Side-chain choices for a minibinder against a PqqD family protein

This site on a gammaproteobacterial PqqD family protein posed a mixed chemical problem: a tryptophan and several aliphatic side chains lay between an acidic loop and a helix bearing both charges. A binder had to cover greasy surface while accommodating the polar groups around it.

Target sequence: MDKTQYFYRTAIFTRKDNQVSLVDIEKPDDTTPMEDWMAIVVSLADGRHTVNELIAYMGSQYRSAPQELEDTLHSVLERLQEGKIVQLSEQAVELPYYLAEPIESLDIEKAKKLIKEDGYIHH

Starting binder, 73 residues: SDVFERLERARRVLDYDPEEFKRMMREIIEDAREELGEEYEKFMRDLDRAEEYMDLSLVYQFLLIELRRLRSQ

All structures and outcomes here were computed, and none was checked by experiment. Each mutant was made from, and compared with, the best design so far, called the baseline.

1. Y53F removed the hydroxyl from binder Tyr53, in helix 4, which only grazed target Glu35. Scoring suggested much better binding, and this became the baseline. Phe53 made no steady target contact, and binder Arg68 lost its hydrogen bond to target Thr32, so the contacts did not explain the gain.

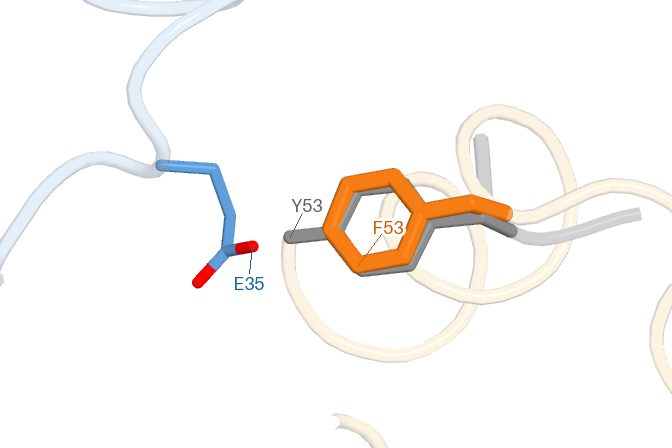
Y53F beside target Glu35, with the old side chain gray, the new one orange and target residues blue. Only one of the repeated predictions is pictured each time, with dashes for its possible hydrogen bonds; a bond that most other predictions lack is treated as absent in the text.

2. F62D replaced the helix 4 ring that lay against target Trp37, Arg79 and Leu80. The mutation greatly weakened the predicted interaction and was dropped. No reliable pose emerged, plausibly because a small carboxylate could not cover that nonpolar surface, even with an arginine nearby.

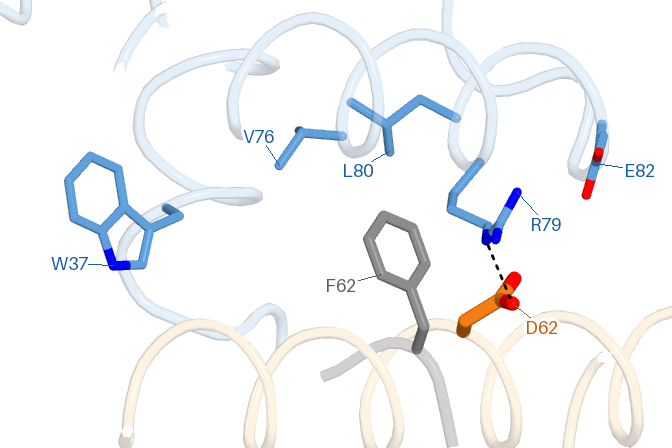
F62D with target Trp37, Val76, Arg79, Leu80 and Glu82.

3. Q61K changed a helix 4 glutamine that hydrogen-bonded to the backbone of target Pro33 and Glu35 and nestled against Met34, Glu35, Trp37 and Met38. By prediction, it severely impaired binding, so Gln61 stayed. The binder could not be placed with confidence. Lysine probably buried a charge where the amide could both donate and accept hydrogen bonds.

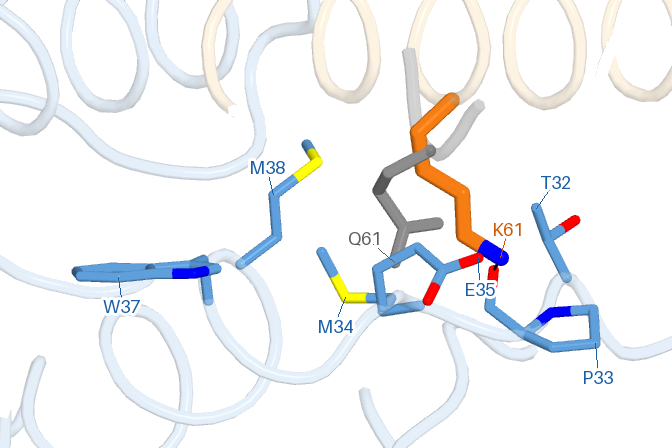
Q61K among target Pro33, Met34, Glu35, Trp37 and Met38.

4. Q61N shortened that same backbone-binding glutamine by one methylene. The binder showed a large loss in computed affinity, and the baseline stood. There was no dependable pose, which suggested that the amide needed glutamine's reach to meet the target loop.

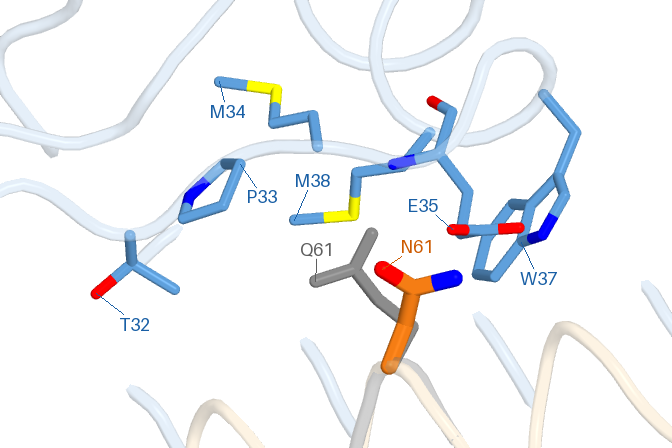
Q61N laid onto the earlier pose, near target Pro33, Glu35 and Trp37.

5. L58M exchanged a helix 4 leucine resting on target Trp37 and Val76. It was predicted to benefit binding and was carried forward. Binder Met58 kept both contacts and added target Ser75, while binder Ile65 lost a contact with target Ile85. The longer, unbranched chain may have fitted the target helix better.

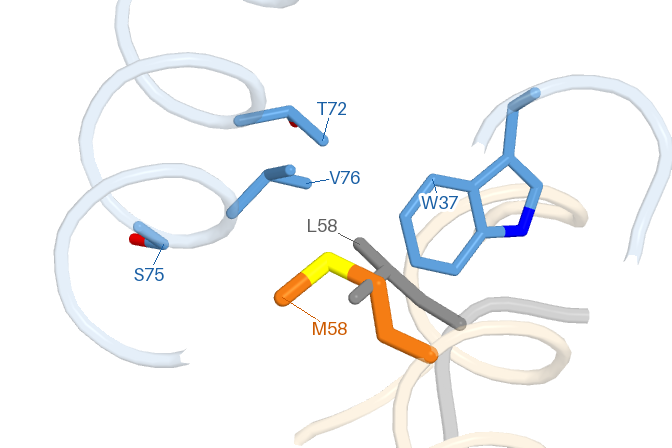
L58M with target Trp37, Thr72, Ser75 and Val76.

6. L64K/I65E altered two helix 4 residues: Leu64 touched target Thr32 and Pro33, and Ile65 touched target Leu22 and Met38. Scoring pointed to far poorer binding, and neither mutation was kept. No convincing complex was found. Burying charges on largely nonpolar surface was the likely cost, though the two effects could not be separated.

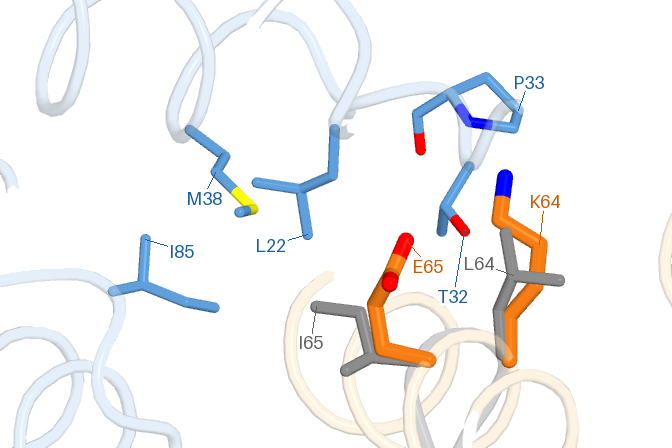
L64K/I65E laid onto the earlier pose, with target Leu22, Thr32, Pro33 and Met38.

7. Q61R/F62L changed both the glutamine bonded to the target loop's backbone and the phenylalanine on target Trp37, Arg79 and Leu80. The pair sharply weakened the modelled interaction and was discarded. With no trustworthy pose, the cause remained uncertain: arginine may have been too bulky, leucine too small, or both.

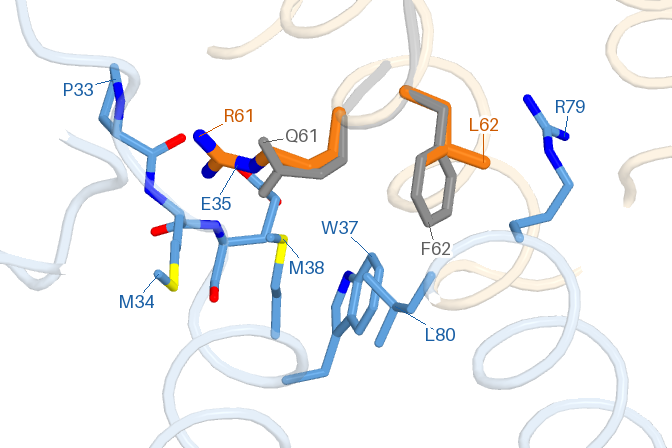
Q61R/F62L superimposed on the earlier pose, with target Pro33, Glu35, Trp37, Arg79 and Leu80.

8. F53L/I65A replaced binder Phe53, which at most brushed target Glu35, and trimmed binder Ile65, which sat on target Leu22 and Met38. Binding was expected to suffer badly, so the baseline held. The binder took a different pose, with its Ala65 against target Ser64 and Pro66 and its Leu53 lacking a steady partner. Losing isoleucine's bulk may have loosened the original fit, but F53L could also have contributed.

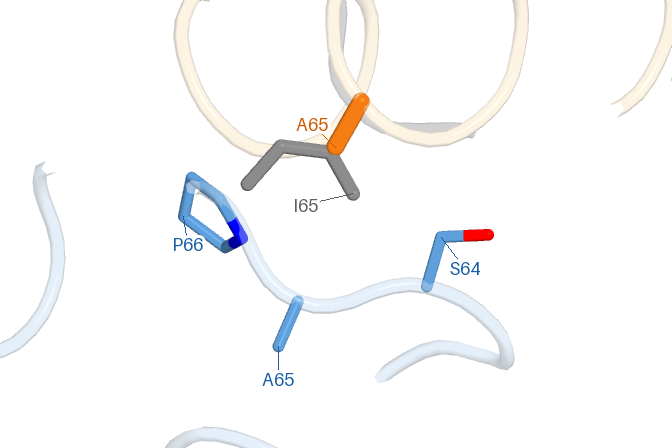
I65A near target Ser64, Ala65 and Pro66, with the old binder laid onto the new pose.

9. S1M changed the binder's first residue, in a loop with no lasting target contact. Predicted affinity was about level with the baseline, which was retained. Met1 found no partner either, as seemed natural so far from the interface, although binder Ile65 regained its contact with target Ile85.

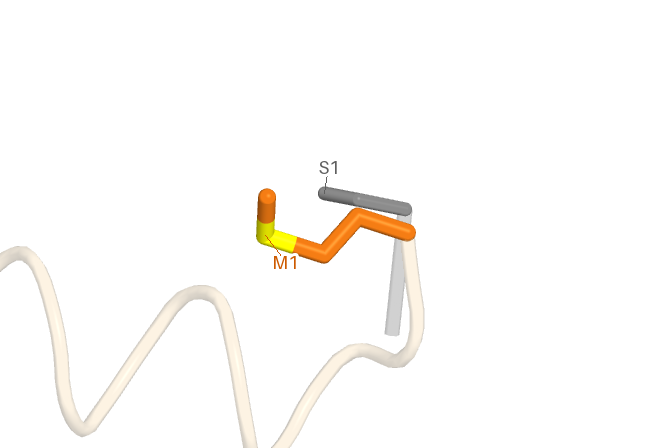
S1M, with no target residue close enough to draw.

10. R68K swapped a helix 4 arginine that formed a salt bridge with target Asp30 and a hydrogen bond to the backbone of target Thr31. It was predicted to be neutral for binding and was not adopted. Lys68 made both interactions, suggesting that either long, positive side chain could serve.

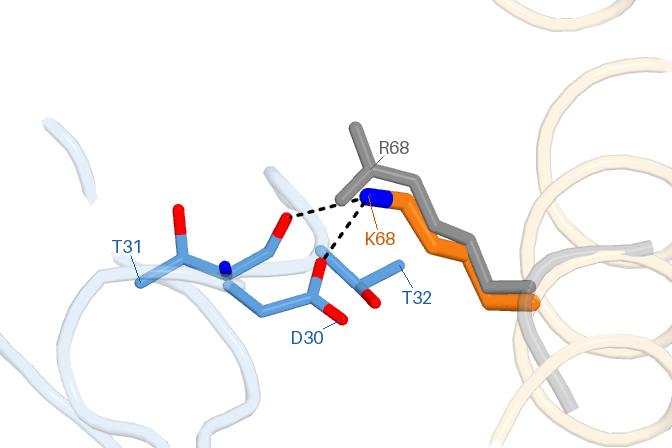
R68K with target Asp30, Thr31 and Thr32.

11. M54Y/F62M replaced Met54 of helix 4, then touching target Trp37 and Thr72, and binder Phe62, on target Trp37, Arg79 and Leu80. Scoring suggested much poorer binding, and the pair was dropped. Tyr54 kept methionine's partners, adding target Val76 and a hydrogen bond to the Thr72 backbone, but Met62 retained only Arg79. Binder Ser57 and Met58 also lost their contacts with Trp37. Poorer enclosure of the tryptophan was a plausible cause, although neither mutation was tested alone.

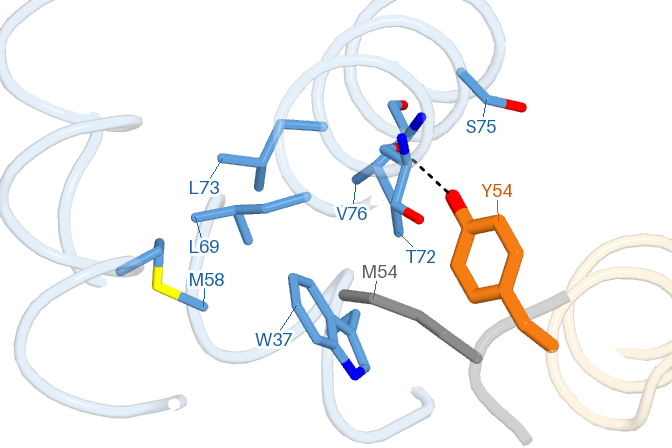
M54Y with target Trp37, Thr72, Val76 and their neighbours.

12. M54F put a plain aromatic ring in place of the same methionine on target Trp37 and Thr72. It left the predicted interaction about as strong as before, and Met54 stayed. Phe54 touched the same two residues, so there seemed to be room for a ring but no reward for it.

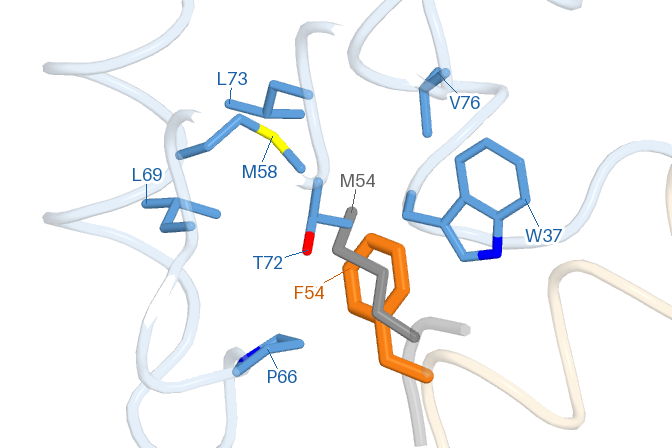
M54F among target Trp37, Leu69, Thr72, Leu73 and Val76.

13. S72E changed a serine near the end of helix 4 that scarcely reached target Lys27. In the model it made no appreciable difference to binding and was left out. Binder Glu72 lay near the like charge of target Asp30, perhaps tolerated because water screened this edge of the interface.

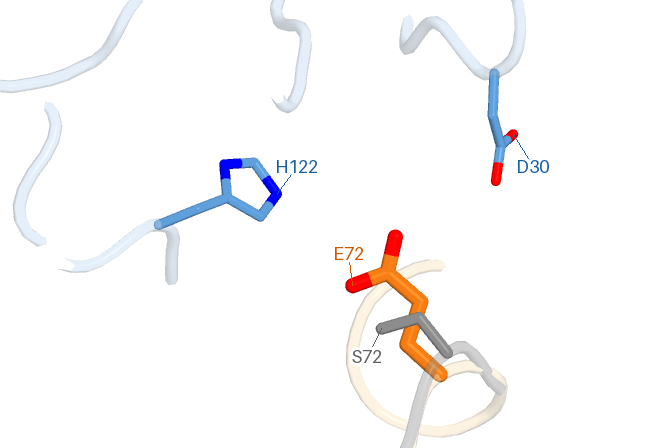
S72E with target Asp30 and His122.

14. M54S substituted a small polar residue for the methionine against target Trp37 and Thr72. Computed affinity fell far below the baseline, and the mutant was rejected. It gave no reliable pose. Since phenylalanine had been tolerated, the position probably needed hydrophobic bulk.

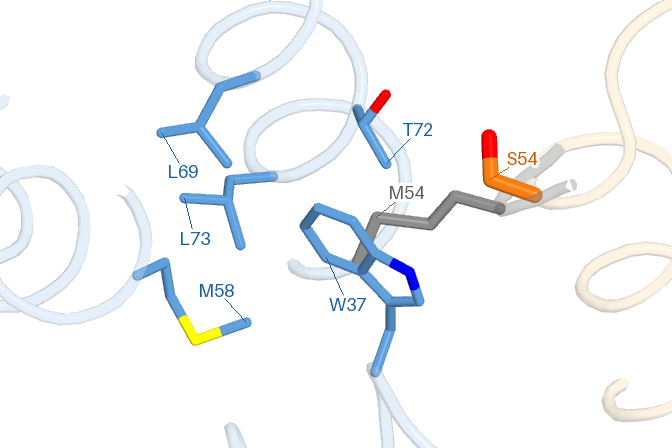
M54S with target Trp37, Met58, Leu69, Thr72 and Leu73.

15. D46Y/M54Q replaced Asp46 of helix 3, salt-bridged to target Arg79, and binder Met54, on target Trp37 and Thr72. The combination was predicted to be highly detrimental to binding and was set aside. The binder's placement was uncertain. Removing the salt bridge, putting an amide on greasy surface, or both could have been responsible.

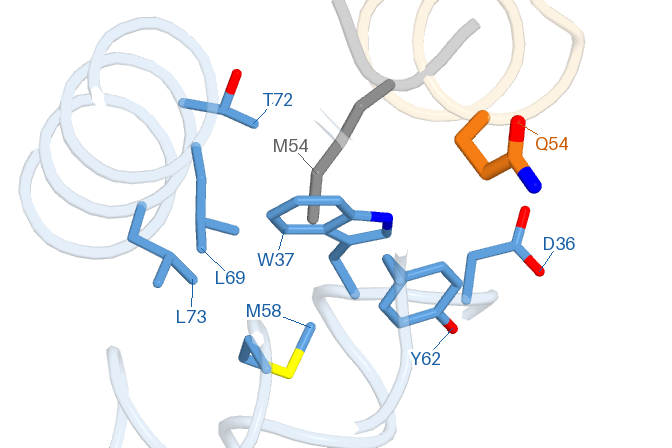
M54Q with target Trp37, Tyr62, Thr72 and nearby residues.

16. S57L changed the helix 4 serine that hydrogen-bonded to target Glu35 and Trp37. Scoring indicated far weaker binding, so serine remained. Leu57 lay against target Glu35, Asp36 and Met38 without those bonds, while binder Met54 lost target Thr72 and binder Met58 shifted from target Trp37 to Met38. The larger side chain apparently both removed polar anchors and displaced its neighbours.

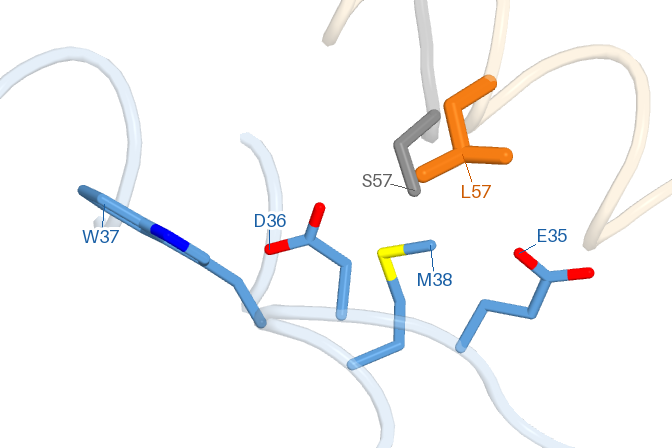
S57L with target Glu35, Asp36, Trp37 and Met38.

17. K42R/F43H altered two helix 3 residues. Lys42 formed a salt bridge with target Glu82 and leaned on the like-charged target Arg79, which Phe43 only skimmed. The pair strengthened the predicted interaction and became the baseline. Arg42 and His43 kept those same contacts, while binder Arg69 gained packing and a backbone hydrogen bond at target Gly83. A subtle reseating may have helped, but neither mutation could be credited alone.

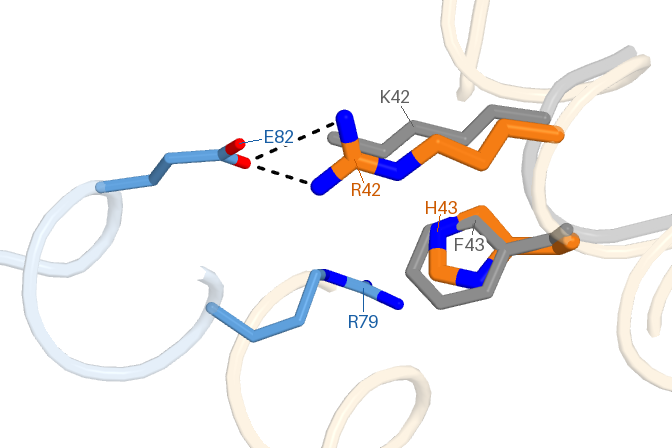
K42R/F43H with target Arg79 and Glu82.

18. Q61N, now on the updated baseline, again shortened the glutamine bonded to the backbone of target Pro33 and Glu35. It was expected to impair binding severely and was not kept. As before, no credible pose appeared, consistent with asparagine being too short.

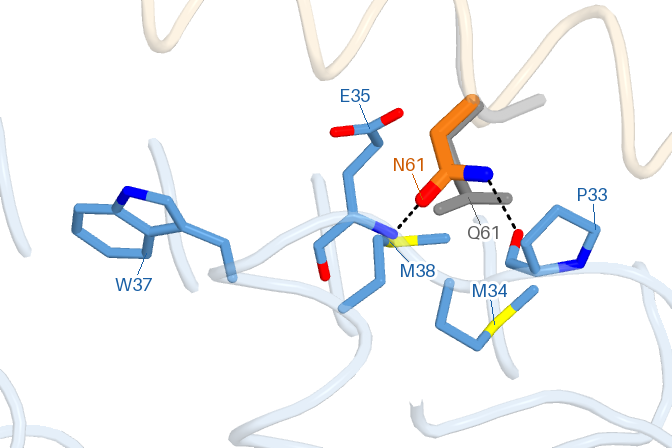
Q61N with target Pro33, Met34, Glu35, Trp37 and Met38.

The best design was mutant 17, carrying K42R/F43H/Y53F/L58M, with predicted binding far better than the start.

Final sequence: SDVFERLERARRVLDYDPEEFKRMMREIIEDAREELGEEYERHMRDLDRAEEFMDLSMVYQFLLIELRRLRSQ

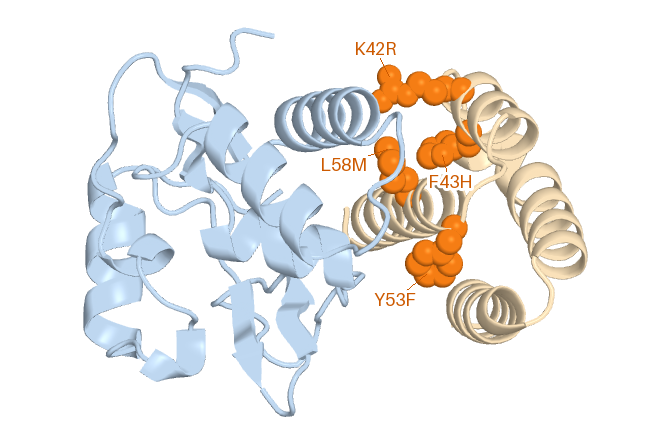
The final complex, with the target pale blue, the binder pale orange and side chains differing from the start as orange spheres.

The predictions favored a binder whose helix 4 surrounded target Trp37 with hydrophobic side chains: methionine or phenylalanine at 54, methionine over leucine at 58, and phenylalanine at 62. Binder Leu64 and Ile65 extended that face over target Pro33, Leu22 and Met38. Within it, binder Ser57 and Gln61 supplied hydrogen bonds, and no replacement tried for either was tolerated. Phenylalanine was preferred to tyrosine at 53, for no evident structural reason.

At the rim, the favored design paired binder Arg11, Arg42, Asp46 and Arg68 with target Glu35, Glu82, Arg79 and Asp30, respectively. Lysine served equally at 68, and Arg42 was tested only together with His43. The predictions argued against charges on the hydrophobic face, a small polar residue at 54, leucine's bulk at 57, and a shorter or positively charged side chain at 61.